# Reviewing minibinder substitutions against a Chloroflexota PIN domain

The target was a PIN domain-containing protein from Chloroflexota, and the sequence used may represent just one domain of it. The site lay mostly on helices, with some loop and strand residues, and mixed nonpolar side chains with charged ones.

Target sequence: MMRIDVALEGVARLGVDSAPFIYYIEEHPTYLAHVAPVFLAADTAQIELVTSTITVSEVLIHPLRLGADHLRDEYLDLFLNSANLEIQSIDIDVAQRAAALRVAHNIRLPDALQIGAALHAGCTAFLTNDRQLSRVNDLRVLIVDDFDPV

Starting minibinder, 69 residues: QEIKEVKEIYSLIFGDDEDDEEAYEKLQELREKFEELSKGGGGNRFVLLFLRKKIEILEKRLAKRRKKQ

Modelled complex:
């Protein structure tokens, strides 16, 4: 089993689900070490990360429930100000792609929207920790838990 | 060049710092890296977040040790 940075050789644009951001920013005790190379590669311009506005909503739920203003602000700063991170809007083309993905693969609509956004933005891979998404074959799905930690 | 820099940052963050002298030296190196990378405007945001958090961990550890003396 390899590290994720080795698996990403040749990937120019990577779609990223909500969970990898949570793992990195909130320092998940297990998965921080698995995902850290992805975010450092983005900082060094080796890869462009793409996520959707759905991720913005999903990562803010926990901070809002807790009143954790500093954590909310950390998420927003990274999404608004990071180089090599693109936030893809859910427009009608992304919505159409998501419907097709749901029909083809029987995945939940929020997941289909995330992957549809990645496909619309030209990503050739998609990073998630949801094993059910491995059945999507429209691009290379990478499962965080399958890779060695740094 | 930048790949080597990323690996160096990982070594500083994930390396062992078992005694107080090593932790103090590591803290100084991390502070220097934080200052260097902060000059990049919108770049390096993911690394800077991680570096800041590790700096805070080491600062608390070393402050706690001084209070016990």
């Amino acid at each position: 089993m390899m590290r994720i940075d080795v698996a990403l050789e040749g990937v120019a644009r990577l779609g990223v689900d909500s969970a990898p951001f949570i793992y990195y920013i909130e320092e998940h005790p297990t998965y921080l070490a698995h995902v850290a190379p992805v975010f450092l590669a983005a900082d060094t311009a080796q890869i462009e990360l793409v996520t959707s506005t759905i991720t913005v909503s999903e990562v803010l739920i926990h901070p809002l429930r807790l009143g954790a203003d500093h954590l909310r602000d950390e998420y927003l700063d990274l999404f608004l100000n990071s180089a090599n991170l693109e936030i893809q809007s859910i427009d009608i083309d992304v919505a159409q792609r998501a419907a097709a993905l749901r029909v083809a693969h029987n995945i939940r609509l929020p997941d289909a929207l995330q992957i549809g956004a990645a496909l619309h933005a030209g990503c050739t891979a998609f990073l998630t920790n949801d094993r059910q998404l491995s059945r999507v074959n429209d691009l290379r799905v990478l499962i965080v838990d399958d890779f060695d930690p740094v | 060049q930048e790949i080597k820099e990323v690996k160096e940052i990982y070594s500083l963050i994930f390396g062992d710092d078992e005694d107080d002298e090593e932790a103090y030296e590591k803290l100084q190196e991390l502070r220097e890296k934080f200052e260097e990378l902060s000059k990049g405007g919108g770049g390096n945001r993911f690394v800077l977040l991680f570096l800041r958090k590790k700096i805070e961990i080491l600062e608390k550890r070393l402050a706690k040790r001084r209070k016990k003396q």

All structures and binding effects described here came from computational prediction, not experiment. Each variant was compared with its parent, the best design up to that point. Substitution positions refer to the binder.

## L to Y at position 49, K to I at position 53

This variant was predicted to destabilize the complex. Both positions lay in the binder's third helix, but neither the starting design nor the variant could be placed reliably on the target, so contacts offered no explanation.

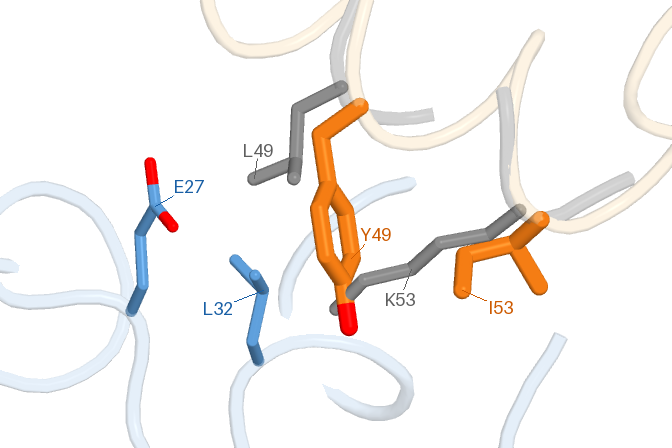
L to Y at 49 and K to I at 53, near target E27 and L32, with old side chains gray, new ones orange and target residues blue. Here and below, any dashes link polar atoms that lie close in one sampled model; a bond that most other predictions lack is treated as absent in the text.

## L to Q at position 49, K to R at position 53

Predicted stability stayed about the same. The pair put a polar amide at 49 and kept the positive charge at 53, while the binding pose remained uncertain.

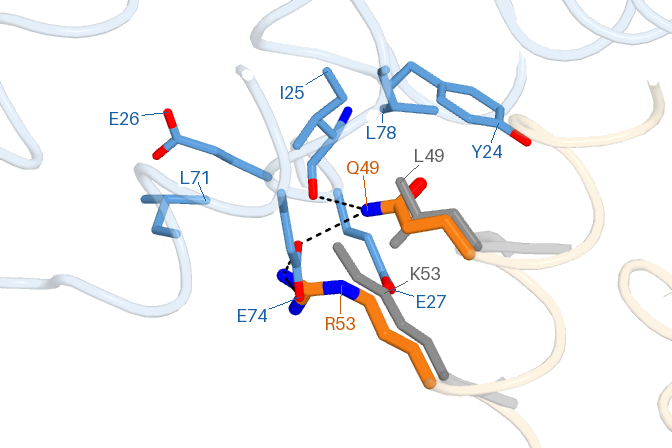
L to Q at 49 and K to R at 53, with target Y24, E27, E74 and L78.

## R to E at position 45, F to W at position 50

Together these were predicted to destabilize the complex. One reversed a charge in the third helix and the other enlarged a ring, but without a dependable pose their effects could not be traced.

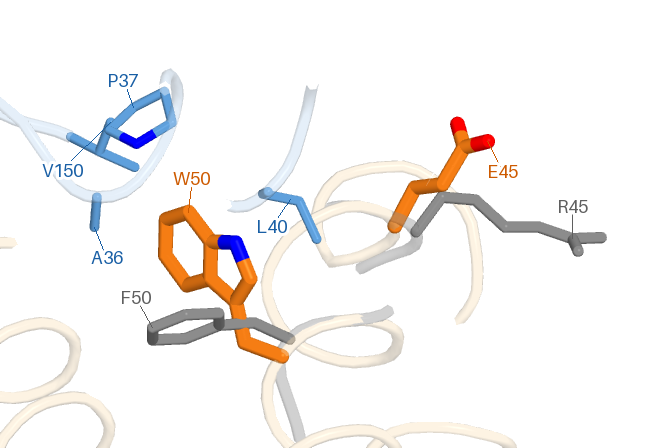
R to E at 45 and F to W at 50, with target A36, P37 and L40.

## E to S at position 2, F to I at position 46

A less stable complex was predicted. The first helix lost a negative charge and the third traded a ring for a branched side chain, again with no trustworthy contacts.

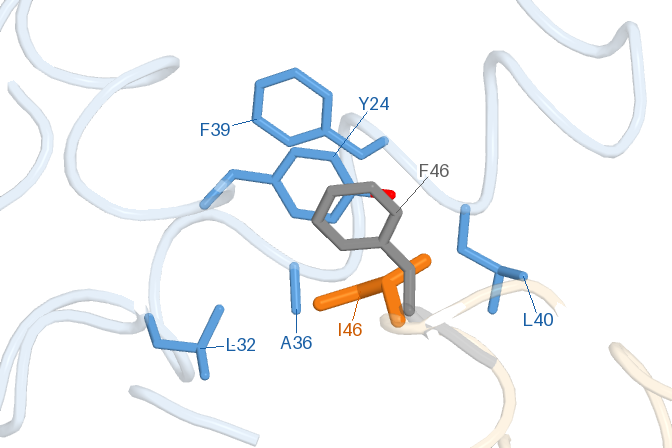
F to I at 46, with target Y24, F39 and L40.

## F to Y at position 14, G to Y at position 43

The two tyrosines were predicted to destabilize the complex. One added a hydroxyl in the first helix and the other replaced a flexible loop glycine. The binder's placement stayed unresolved.

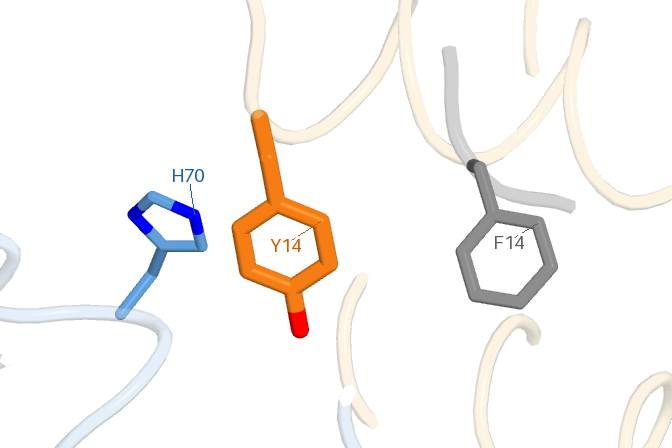
F to Y at 14, with target H70.

## F to L at position 46, R to I at position 52

Destabilization was predicted for this pair. The third helix gave up a ring and a positive charge for aliphatic side chains, and no reliable pose emerged to explain the result.

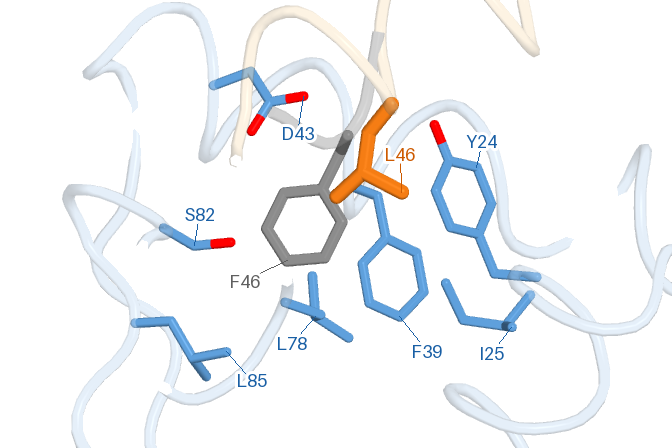
F to L at 46, with target Y24, F39 and L78.

## E to T at position 2, Y to S at position 10

These substitutions left predicted stability essentially unchanged. Both placed small hydroxyl-bearing side chains in the first helix. The pose was still uncertain, and the starting design remained the parent.

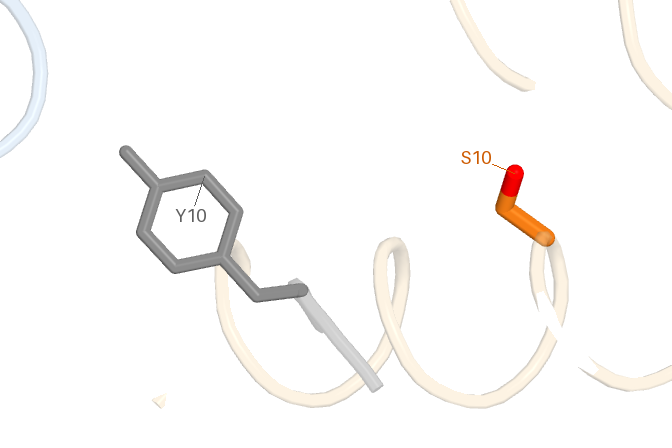
Y to S at 10, with no target residue close enough to draw.

## I to V at position 3, L to F at position 49

This variant was predicted to stabilize the complex greatly, and it became the parent. A defined pose appeared, with binder F49 resting against target Y24, E27 and L32, while binder V3 made no consistent contact. The ring's broad nonpolar face plausibly helped seat the third helix, although the two substitutions were not tested separately.

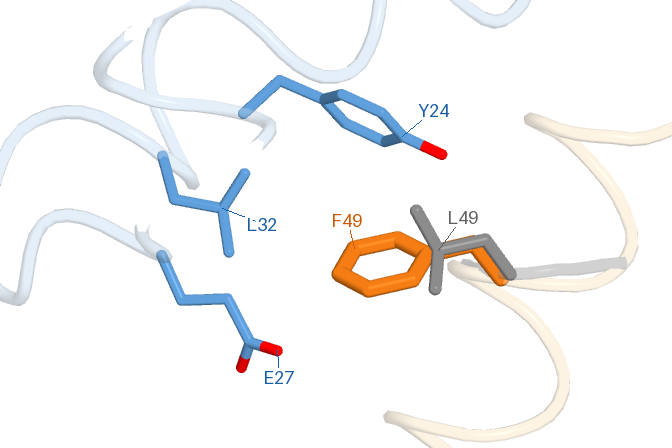
L to F at 49, with target Y24, E27 and L32.

## N to F at position 44, F to N at position 49

The pair was predicted to destabilize the complex. In the loop, binder F44 leaned on target D43, which the asparagine had only grazed. Binder N49 hydrogen-bonded to target E74 but gave up the ring's packing with Y24, E27 and L32. The pose shifted, and binder I13 and F14 left target L40. The new contacts apparently did not repay the lost packing.

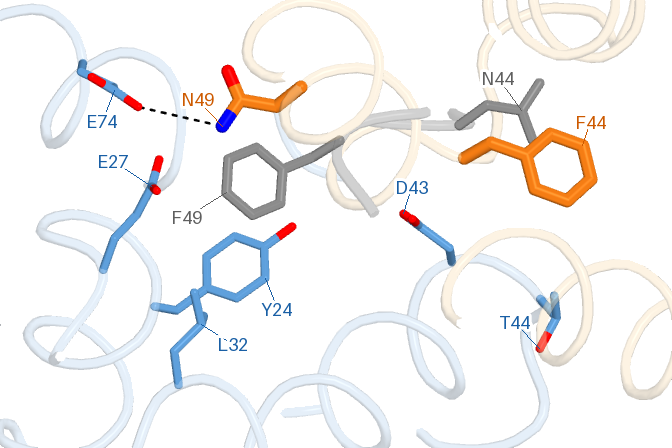
N to F at 44 and F to N at 49, with target Y24, L32, D43 and E74.

## Y to L at position 10, R to L at position 45

These leucines were predicted to make the complex less stable. Binder L10 kept contact with target P37 and L40 but lost the tyrosine's hydrogen bond to the P37 backbone. Binder L45 retained a backbone hydrogen bond to target D43 and touched N81, yet could not reproduce the arginine's salt bridge with D77 or its hydrogen bond to S82. Those polar losses may have mattered, though the pose also moved.

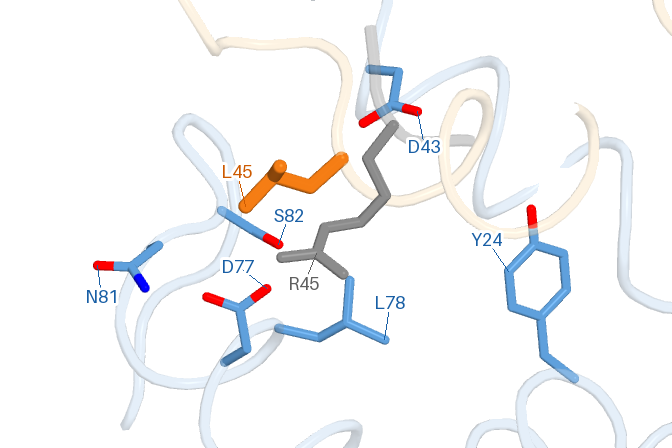
R to L at 45, with target D43, D77, N81 and S82.

## K to R at position 4, F to D at position 49

The prediction was a destabilized complex. Binder position 4 had no lasting target contact with either side chain. Binder D49 exchanged the ring's packing for a hydrogen bond to target Y24, and binder I13 and F14 lost contact with target L40. A short, charged side chain probably covered this surface poorly.

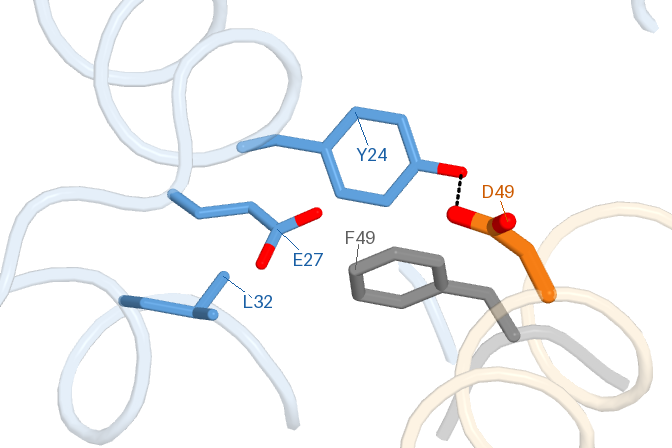
F to D at 49, with target Y24, E27 and L32.

## Y to E at position 10, F to L at position 50

A large stabilization of the complex was predicted, and both substitutions were carried forward. Binder E10 lost the tyrosine's contacts with target P37 but formed a salt bridge with R3 and lay against L40 and V150, despite approaching the like-charged D5. Binder L50 kept the phenylalanine's contacts with target Y24 and L32 while releasing A36 and L40.

The pose shifted, bringing binder V6 onto target L40 and binder K7 into a salt bridge with target D5, though also near the positive R3. Charge pairing and a less bulky residue at 50 may both have improved the fit, but neither substitution could be credited alone.

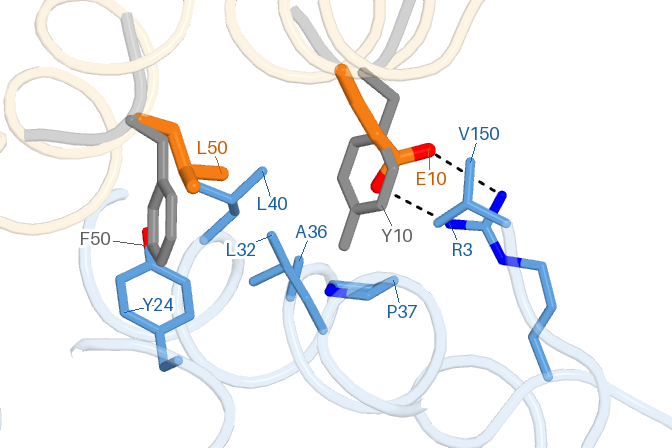
Y to E at 10 and F to L at 50, with target R3, Y24, L32 and L40.

## R to F at position 52, K to R at position 53

This variant was predicted to destabilize the complex severely. Binder R52 had formed a salt bridge with target E74, whereas F52 found no regular partner. Position 53 moved from target E27 to packing and hydrogen bonding with Y24. Losing the charge pair may have contributed, but the binder adopted a different pose, making a local explanation tentative.

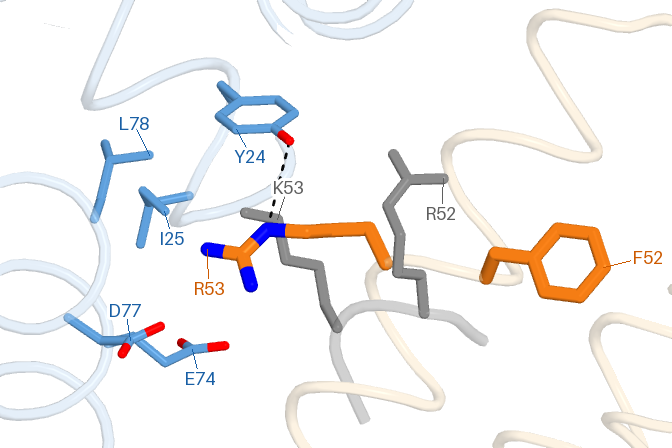
R to F at 52 and K to R at 53, with target Y24 and E74.

## F to L at position 14, F to L at position 49

Replacing both rings was predicted to destabilize the complex sharply. Binder L14 still reached target L32 and V150 but no longer A33 or A36. Binder F49 had spanned target Y24, I25, E74 and L78 in this parent, and L49 retained only L78. Both positions stayed nonpolar, which suggested that side-chain size and shape mattered too.

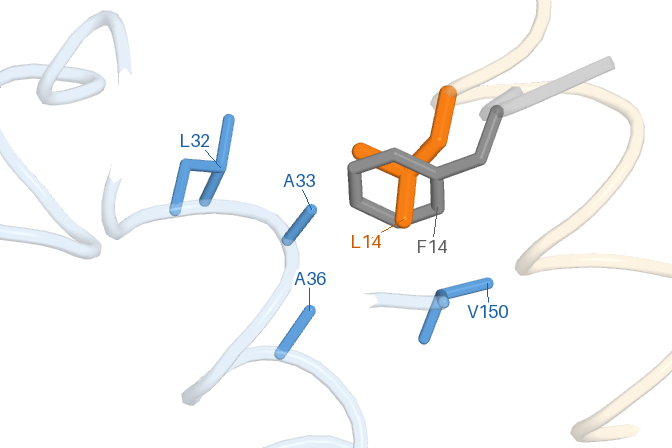
F to L at 14, with target L32, A33, A36 and V150.

## F to R at position 14, K to H at position 53

A far less stable complex was predicted. Binder R14 kept none of the phenylalanine's contacts with target L32, A33, A36 and V150, and position 53 switched from target E27 to Y24 in a different pose. A charged side chain likely suited the nonpolar patch poorly, although the histidine may have shared responsibility.

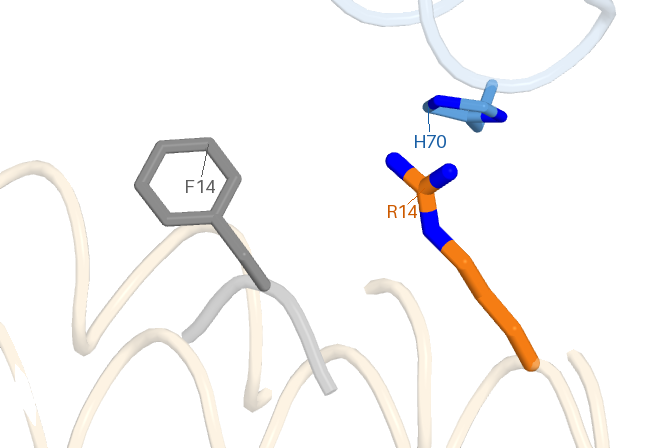
F to R at 14, with target H70.

## F to W at position 46, V to L at position 47

These substitutions were predicted to stabilize the complex, and the variant became the parent. Binder W46 preserved the phenylalanine's packing with target Y24, F39, D43, L78 and S82, along with the backbone hydrogen bonds, and also reached F21 and I25. Binder L47, like the valine, touched target L40 and hydrogen-bonded to D43 through its backbone. The larger ring probably filled the pocket more completely, though leucine may also have helped.

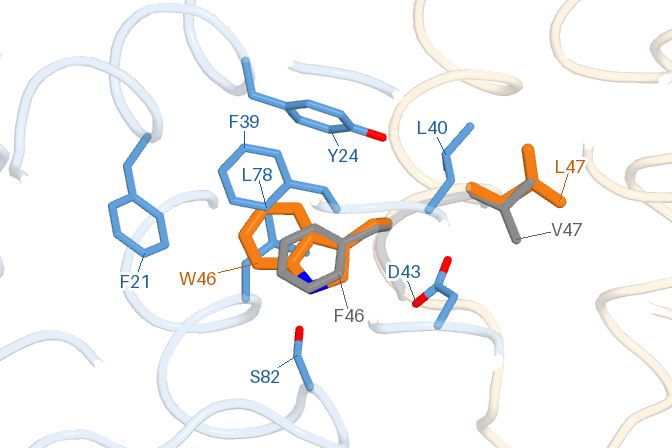
F to W at 46 and V to L at 47, with target F21, Y24, F39 and L40.

## E to L at position 2, L to Y at position 50

The pair was predicted to destabilize the complex substantially. Binder L2 lost the glutamate's contact with target T44, and binder Y50 only brushed Y24 and L32, where leucine had fitted closely. Binder V3 and V6 also lost their contacts around target L40, T44 and Q46. The bulkier tyrosine may have disturbed how both helices sat.

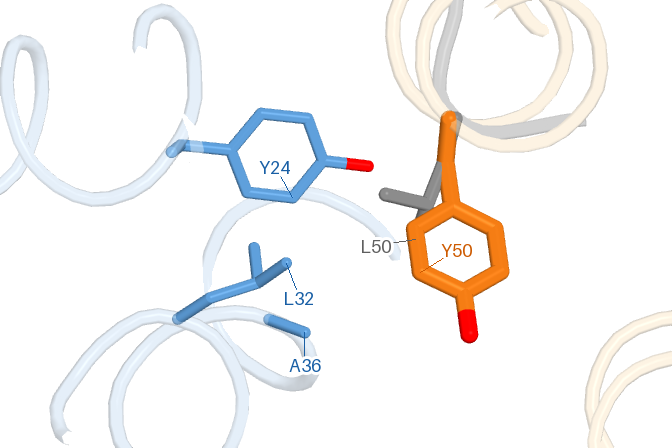
L to Y at 50, with target Y24, L32 and A36.

## L to E at position 47, L to V at position 50

Strong destabilization was predicted, and the binder could no longer be placed reliably. The leucines had covered target L40, Y24 and L32. Introducing a charge near the acidic target D43 while shortening the side chain at 50 plausibly undermined that packing, but no dependable contacts remained to confirm it.

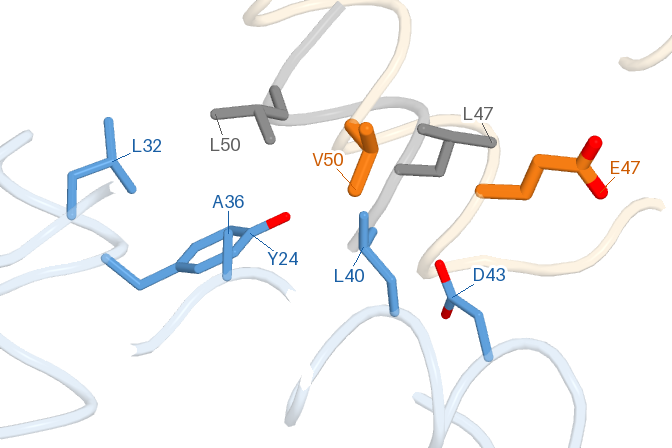
L to E at 47 and L to V at 50, with target Y24, L32, L40 and D43.

## The resulting design and what the target favored

The best design carried binder V3, E10, W46, L47, F49 and L50 as its substitutions. It was predicted to form a far more stable complex than the starting design, with a confidently modelled interface.

Final sequence: QEVKEVKEIESLIFGDDEDDEEAYEKLQELREKFEELSKGGGGNRWLLFLLRKKIEILEKRLAKRRKKQ

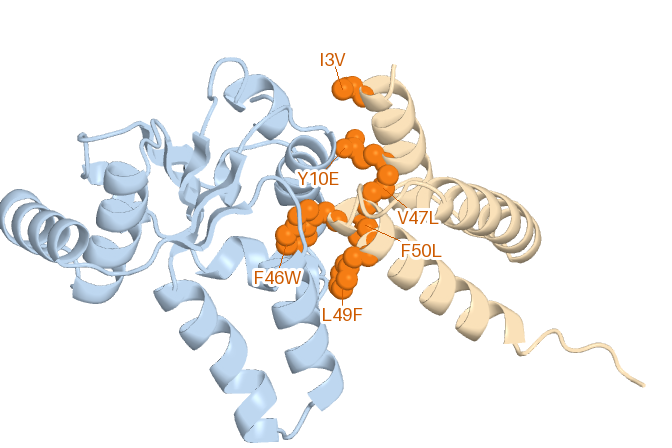
The final complex, with the target pale blue, the binder pale orange and side chains differing from the start as orange spheres.

The predictions favored a nonpolar core on the binder's third helix. Tryptophan at 46 filled the pocket lined by target F21, Y24, I25, F39 and L78, with phenylalanine at 49 alongside. Leucines at 47 and 50 covered target L40 and the Y24 and L32 surface, respectively. From the first helix, binder F14 covered target L32, A33 and A36, while binder V3 and V6 met target T44.

Complementary charges surrounded this core. Binder E10 paired with target R3, binder K7 with target D5, and binder R45 with target D77. Target E74 paired with binder K53 in the final model and with binder R52 earlier. Backbone hydrogen bonds from binder positions 45 to 47 engaged target D43.

Once a pose was established, the predictions disfavored variants that removed the rings at 14 or 49, put a charge at 47, placed tyrosine or valine at 50, or replaced the arginines at 45 or 52 with nonpolar residues. Because every substitution came in a pair, these preferences remained inferences.